# Mutating a minibinder against a Kocuria SLOG family protein

The surface this 69-residue minibinder covers on the Kocuria SLOG family protein is a largely hydrophobic patch of helix and strand residues, bordered by proline-containing loops and a few charged side chains.

Target sequence: MSQASHVLMVTGSRDWDSQAAVTDAISALFDEWLAGPVPVTIPVLISGACPTGADQLAEQVWSQPRFPIHRMLADWEAHGRRAGFVRNQEMVDQAVIARDAGAVVNVIAFADLCKKPDCPQAAQQDLREADHWTPGHFSHGTMHARRAALETGLDVRTIVHPALPPF

Starting binder: MEEKIKLSIKELKKILRKNGKTKESVRKLYQELVEKVELTEENTIIIFSVQFFYFVGNSKKVKKILFKD

Predicted starting complex, target first:
């Protein structure tokens, strides 16, 4: 029975355009896996399968060496506008199942500002000063998935888009 | 039932140091290794780590894995 040794769950803005930031974050994680006590034998990526942004860039990294990718497609017919949030919860559930089965599991959230001009939170500029991890002007789907993962005790790392000032 | 080739870590590293010049030939090499070589925990780790760092373009890490004593 094939079982993942290590799992990376990625969530992030569909507008994320920095391949370098994605590659660097994943490379740093892979270095940590190699230094850890569990041998890296079956490294799996859990992706939301968005055709753009952080998902697409992470899948490019993972697919080049033909490492296994677990793609979690949103079911728009079944869930309508909530399909993305349902899929995000399913991704977290799969990551938790893998952790409970003994895999080393990490989550990386690629946070970028919400760019919708009609967003009710667009007038707020307080995320960097209060807590850049909280929902606000970052992409709502990313922050939902990030929060869901944090609530399960998964190891979550947040990479803020490099065009944003450092905190 | 296909017979698998047993490779020592030293033999594996020697093969991997001779990677092809194109990404496609390198992918084919790794596919053949996985299909034809008896995979142990140790050689699987080497195959996956070198493969990862090669394709992300980290030649220093690849050299460290394959050439450092």
């Amino acid at each position: 029975m094939s079982q993942a040794s290590h799992v990376l769950m990625v969530t992030g803005s569909r507008d994320w355009d920095s391949q370098a930031a994605v590659t660097d974050a994943i490379s740093a994680l892979f270095d940590e896996w190699l230094a850890g006590p569990v041998p890296v034998t079956i490294p799996v990526l859990i992706s939301g399968a968005c055709p753009t942004g952080a998902d697409q860039l992470a899948e490019q990294v993972w697919s080049q060496p033909r490492f296994p990718i677990h793609r979690m497609l949103a079911d728009w017919e079944a869930h309508g506008r909530r399909a993305g949030f349902v899929r995000n919860q399913e991704m977290v559930d799969q990551a938790v199942i893998a952790r409970d089965a003994g895999a080393v599991v990490n989550v990386i959230a690629f946070a970028d500002l919400c760019k919708k001009p009609d967003c009710p939170q667009a007038a707020q500029q307080d995320l960097r000063e209060a807590d850049h991890w909280t929902p606000g002007h970052f992409s709502h789907g990313t922050m939902h998935a990030r929060r869901a993962a944090l609530e399960t005790g998964l190891d979550v790392r947040t990479i803020v888009h490099p065009a944003l000032p450092p905190f | 039932m296909e017979e698998k080739i047993k490779l020592s870590i030293k033999e594996l590293k020697k093969i991997l140091r001779k990677n092809g010049k194109t990404k496609e030939s390198v992918r084919k090499l790794y596919q053949e290794l996985v299909e034809k070589v008896e995979l142990t925990e140790e050689n699987t780790i080497i195959i996956f780590s070198v493969q990862f760092f090669y394709f992300v373009g980290n030649s220093k890490k690849v050299k460290k894995i394959l050439f450092k004593d």

All structures and binding outcomes here are computed predictions, and none comes from an experiment.

At the start, binder helix 3 lays F48, F52 and F53 across the patch around target F30 and F67. Helix 2 meets target Q64 and R66, while helix 4 reaches target D31. Each mutant is made from, and compared with, the parent, meaning the best design so far.

## 1. F48I, Q51L, F52L, K61N

Predicted affinity decreases, and the mutant has no reliable pose. In the parent, binder F48 and F52 both lie against target F67, Q51 hydrogen-bonds to the backbone of target P65, and K61 pairs with target D31. The mutations remove two rings, a hydrogen-bonding amide and a charge, so any of them could contribute.

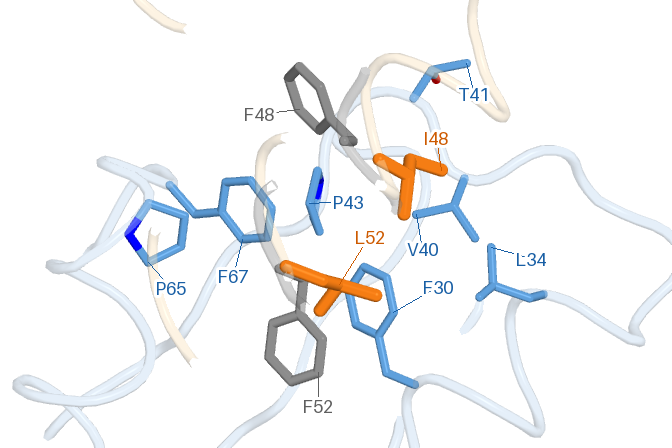
F52L and F48I overlaid on the parent's pose, with old side chains gray, new ones orange, and target residues including F30, P43 and F67 blue. Dashes in these pictures mark polar contacts in a single prediction; only those that persist from model to model count as bonds in the text.

## 2. E24T, T44N, F52I

This mutant is predicted to bind worse, and its placement is uncertain. Threonine cannot keep binder E24's salt bridge to target R66. Isoleucine probably also covers less of the site that F52 fills among target I26, S27, F30, V61 and F67.

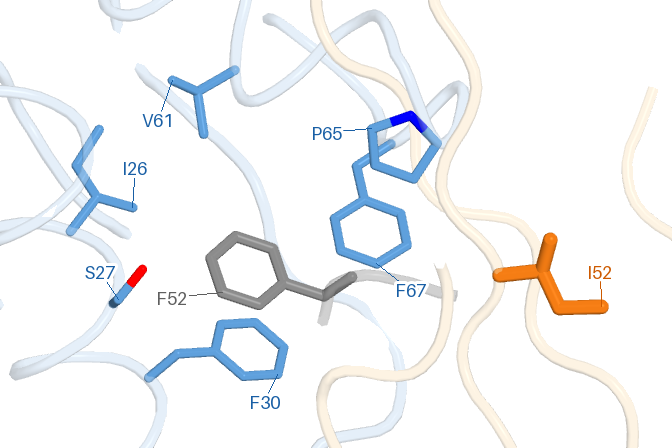
F52I superimposed on the parent's pose, among target I26, F30, V61 and F67.

## 3. E24Q, E41W, F48Y, K61E

Together these lower predicted affinity. No dependable pose emerges, but both of the parent's salt bridges lose the charge they need on the binder side. K61E would also put an acid near target D31, where repulsion is plausible.

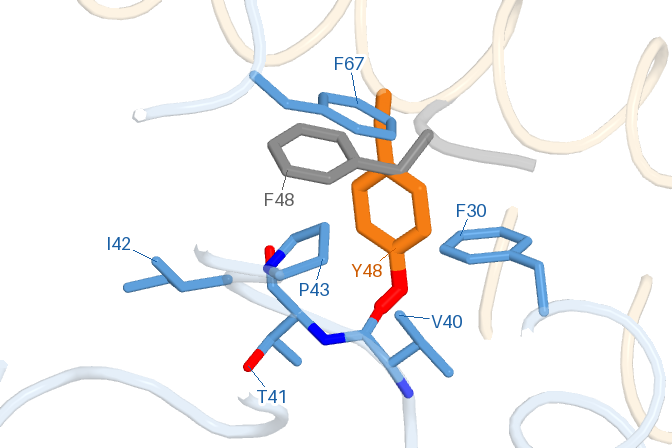
F48Y beside target T41, P43 and F67.

## 4. Q31R, I45L, F52V, F55Y

Binding is predicted to be worse, with no clear docking position. Binder Q31 hydrogen-bonds to target R66 in the parent, so arginine there may bring like charges together. Valine at binder position 52 also offers far less hydrophobic surface than phenylalanine.

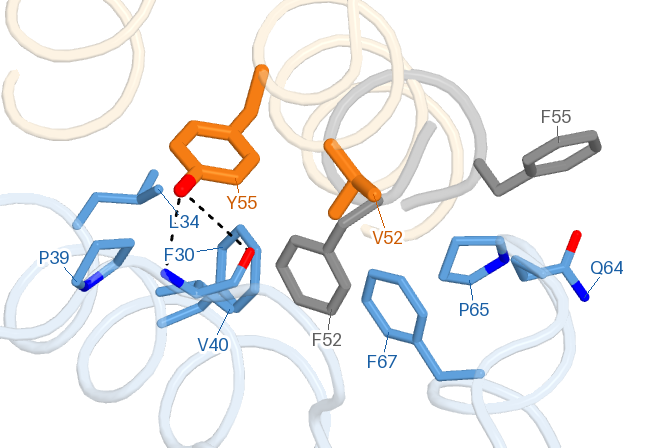
F52V and F55Y with target F30, Q64, P65 and F67.

## 5. R27Q, E41W, T44F, F53N

Predicted affinity falls. The parent's F53 rests on target F30, D31 and L34, a surface that a small asparagine would probably cover poorly. Without a trustworthy pose, there is no telling whether the new rings reach target P39 and T41.

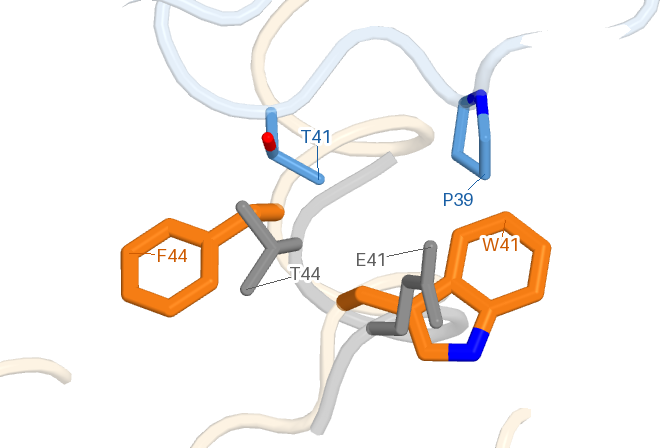
E41W and T44F placed on the parent's pose near target P39 and T41.

## 6. R27L, Q31D, S49G, Q51R

The result is a decrease in predicted affinity. Binder R27, Q31 and Q51 normally hydrogen-bond to target Q64, R66 and P65, respectively. Changing all three may unsettle that edge, although the pose is too uncertain to show it.

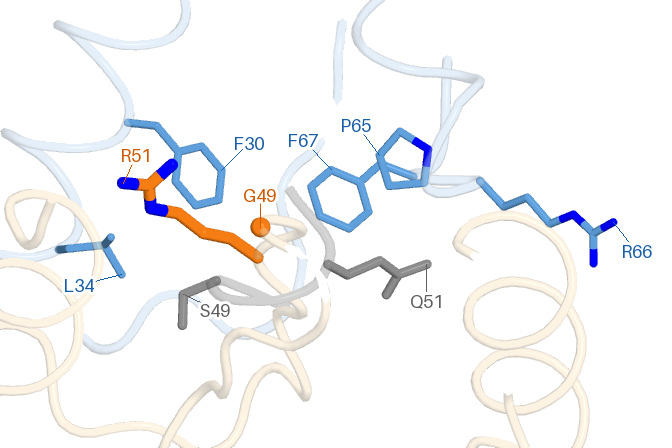
Q51R and S49G overlaid on the parent's pose, with target L34, P65 and R66.

## 7. R27L, E41P, Q51K, F55P

This combination is predicted to bind worse and finds no settled pose. Both prolines fall in binder helix 3, replacing residues that touch target P39, Q64 and P65. Proline lacks the backbone NH used in helical hydrogen bonding, so the main contact helix may distort.

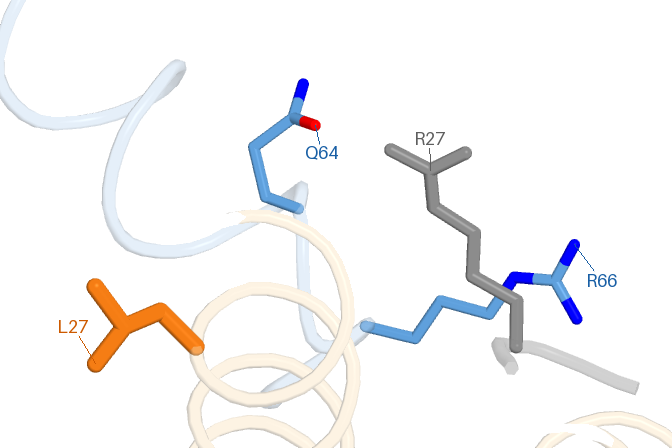
R27L mapped onto the parent's pose beside target Q64 and R66.

## 8. R27L, F48L, Q51L, F52Y

Predicted affinity decreases, leaving the starting design as the parent. The mutant cannot be placed reliably. Leucine gives up binder Q51's hydrogen bond, and tyrosine at position 52 may push a hydroxyl into a mostly nonpolar site.

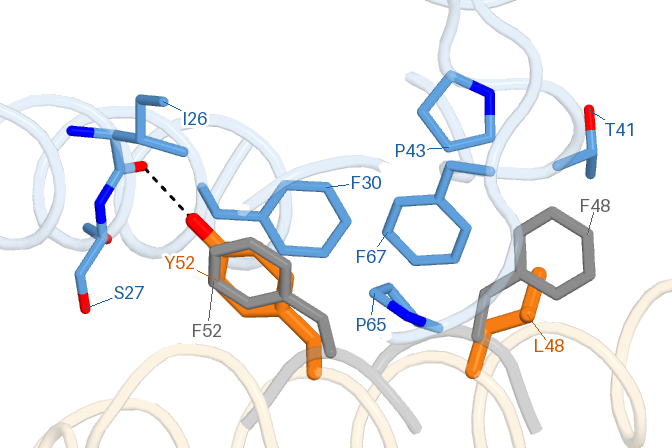
F52Y and F48L with target I26, F30, P43 and F67.

## 9. R27F, F48M, S49G

Predicted affinity increases sharply, and this mutant becomes the parent. Binder F27 loses arginine's hydrogen bonds to target Q64 but still lies against target R66, now without a like charge beside it. Flexible M48 keeps contact with target P43 and F67 while letting go of T41. G49 only grazes target L34, and binder V56 eases away from target T23.

Relief of repulsion and an easier fit for helix 3 are plausible explanations, but no mutation is isolated. Mutant 6 also removes the R27 charge and includes S49G, so those features do not guarantee a gain.

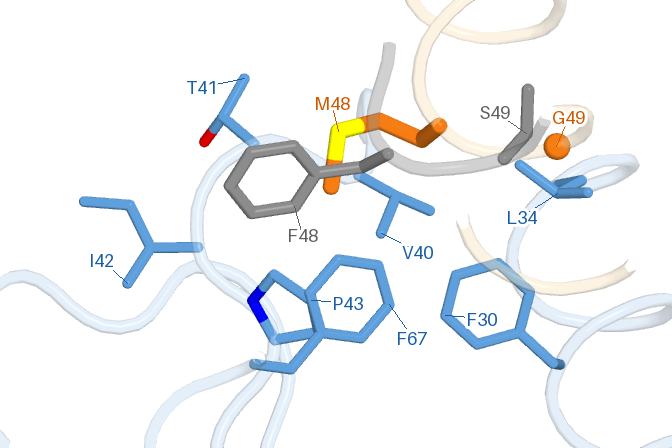
F48M and S49G near target F30, L34, P43 and F67.

## 10. I45N, F53Y, F55Q, V56I

The mutant is predicted to bind better, so all four mutations carry forward into the new parent. Where binder I45 only brushes target L34, N45 sits against it and hydrogen-bonds to the backbones of target L34 and V40. Y53 retains the ring's contact with target D31, adds contact with target S27, and hydrogen-bonds to D31 and the S27 backbone.

Binder Q55 covers target Q64 and P65 as phenylalanine does, and I56 reaches target Q64 where valine makes only glancing contacts. The added hydrogen bonds around the hydrophobic patch probably help, though the credit cannot be divided.

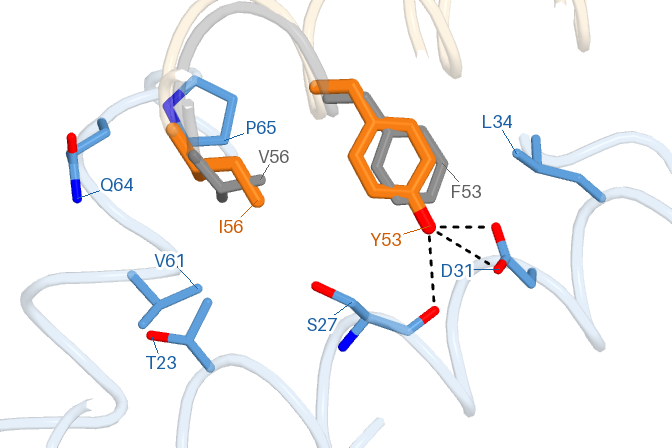
F53Y and V56I with target S27, D31 and Q64.

## 11. N45Y, M48V, G49K, Y53K

Predicted affinity drops steeply, and no reliable pose remains. The mutations replace both binder side chains that have just gained hydrogen bonds, N45 and Y53. Lysine at position 49 may also crowd a charge against target F30 and L34.

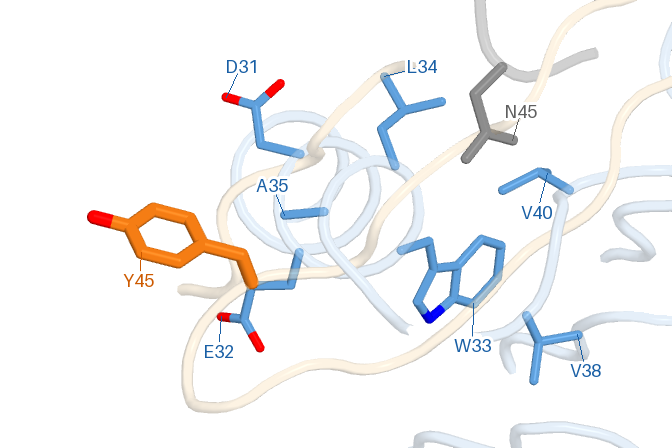
N45Y superimposed on the parent's pose near target W33, L34 and V40.

## 12. F27S, M48Y, G49M, Q55M

This set is predicted to bind far worse. Its placement is unresolved, but serine is unlikely to match binder F27's coverage of target R66. Extra bulk at binder positions 48 and 49 could also hold helix 3 away from the target.

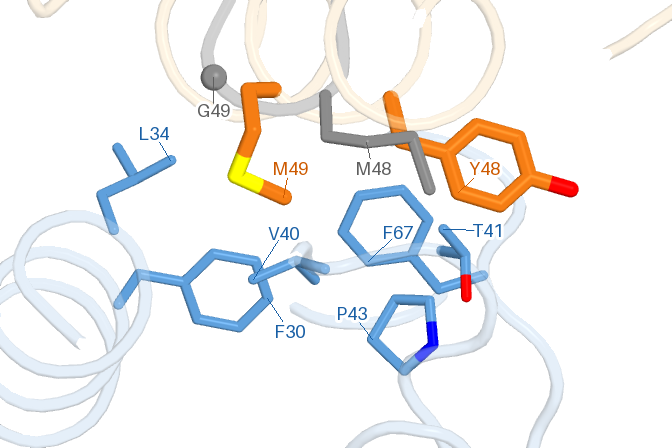
M48Y and G49M beside target F30, L34, P43 and F67.

## 13. M1S, Q51R, S59M

A large decrease in predicted affinity follows. Binder positions 1 and 59 make no consistent target contact before or after. R51 keeps glutamine's contacts and adds a hydrogen bond to the backbone of target R66, while binder T44 gains contact with target V40.

However, binder E24 loses its salt bridge to target R66. The new positive charge may disturb that pairing, but the contacts do not readily explain so large a drop.

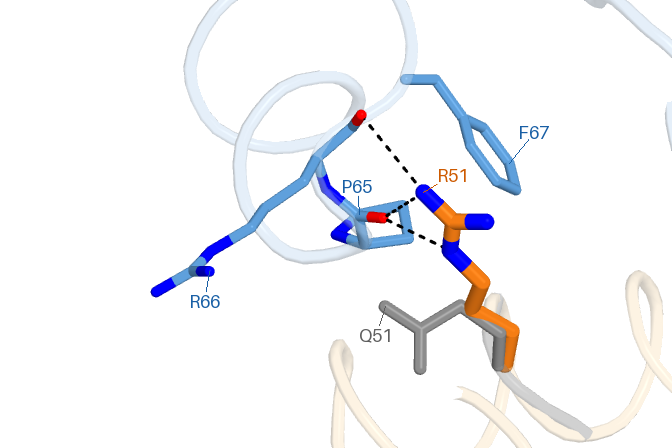
Q51R with target P65, R66 and F67.

## 14. E24Q, T44M, N45L

Here binding is predicted to be worse. Binder Q24 makes a hydrogen bond to target R66 in place of the salt bridge, and M44 touches target P39 and T41 just as threonine does. L45 stays against target L34, but its side chain cannot make asparagine's hydrogen bonds. Since the packing partners persist, the polar losses are the likelier cause.

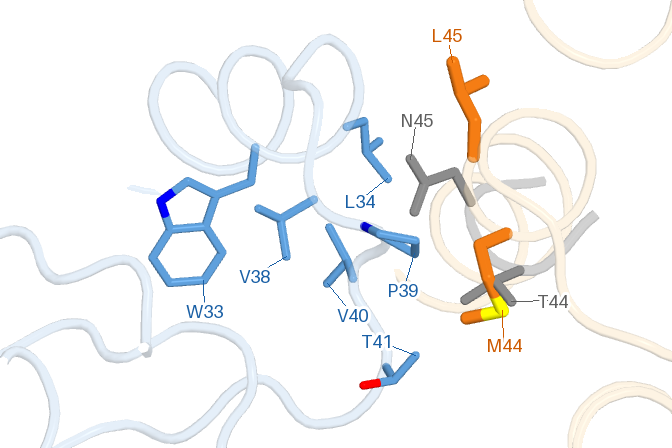
T44M and N45L near target L34, P39, V40 and T41.

## 15. K23R, F27Q, N45I, F52V

Predicted affinity decreases greatly, with no convincing pose. Binder K23 hardly reaches target Q64 in the parent, so the other mutations look more important. They remove the ring against target R66, the amide that binds the target backbone, and the central phenylalanine.

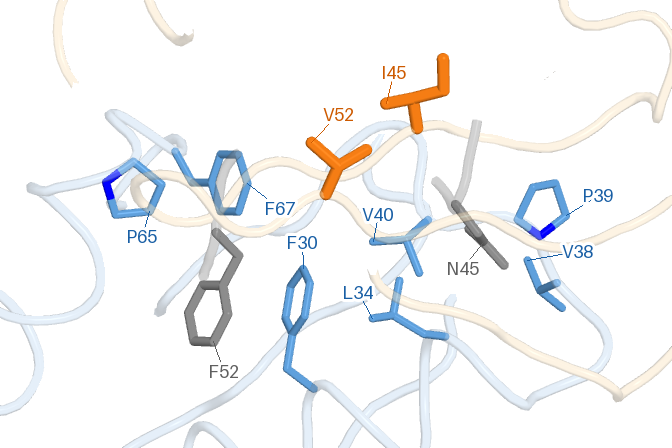
F52V and N45I overlaid on the parent's pose, with target F30, L34, V40 and F67.

## 16. F27L, E41Q, N45K, Q51R

The mutant is predicted to bind much worse, despite some new contacts. Binder L27 touches target P65 as well as R66, and Q41 adds hydrogen bonds to the backbones of target G36 and P37.

Against that, binder K45 still touches target L34 but loses both backbone hydrogen bonds. R51 keeps its hydrogen bond to target P65 without packing against it, and binder T44 loses target T41. These losses may outweigh the gains.

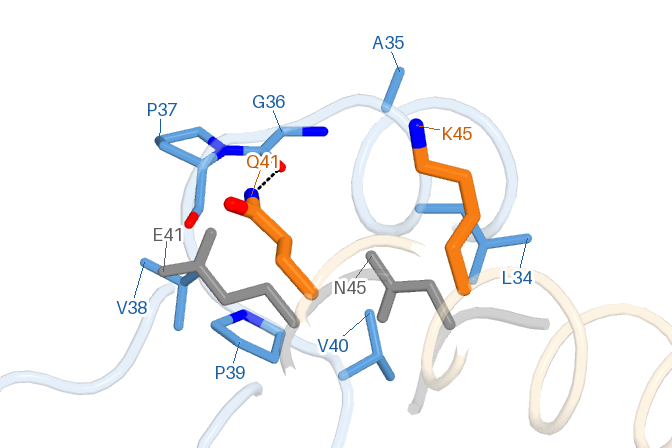
E41Q and N45K beside target L34, G36, P37 and V40.

## What this target wants from a binder

The best design is mutant 10, which is predicted to bind far better than the start and has a confidently modelled interface. It carries R27F, I45N, M at position 48 (F48M), S49G, F53Y, F55Q and V56I.

Final binder: MEEKIKLSIKELKKILRKNGKTKESVFKLYQELVEKVELTEENTNIIMGVQFYYQIGNSKKVKKILFKD

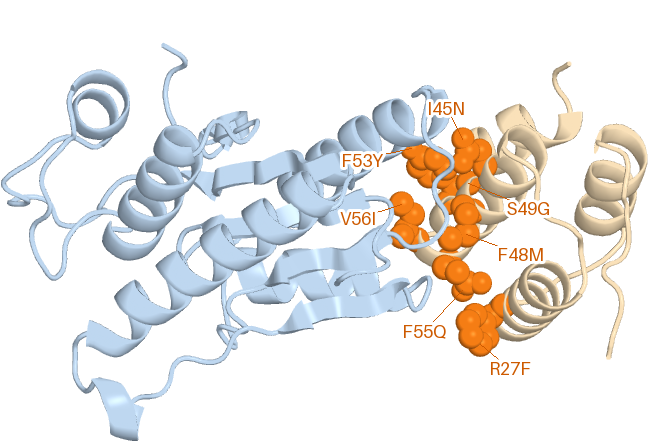
The final complex, with the target pale blue, the binder pale orange, and side chains that differ from the start as orange spheres.

The predictions favor a hydrophobic center on binder helix 3: F52 among target I26, F30, V61 and F67, flexible M48 against target P43 and F67, and a small residue at position 49. Around it, they favor hydrogen bonds from binder N45 and Q51 to the target backbone, and from Y53 to target S27 and D31. At the edges, the favored design sets uncharged F27 against target R66 and keeps salt bridges from binder E24 to target R66 and from binder K61 to target D31.

On the binder, the predictions argue against replacing F52, Q51 or N45, adding bulk at position 49, removing the salt bridges, or putting proline in helix 3. Every mutant combines several mutations, so each of these preferences is an inference.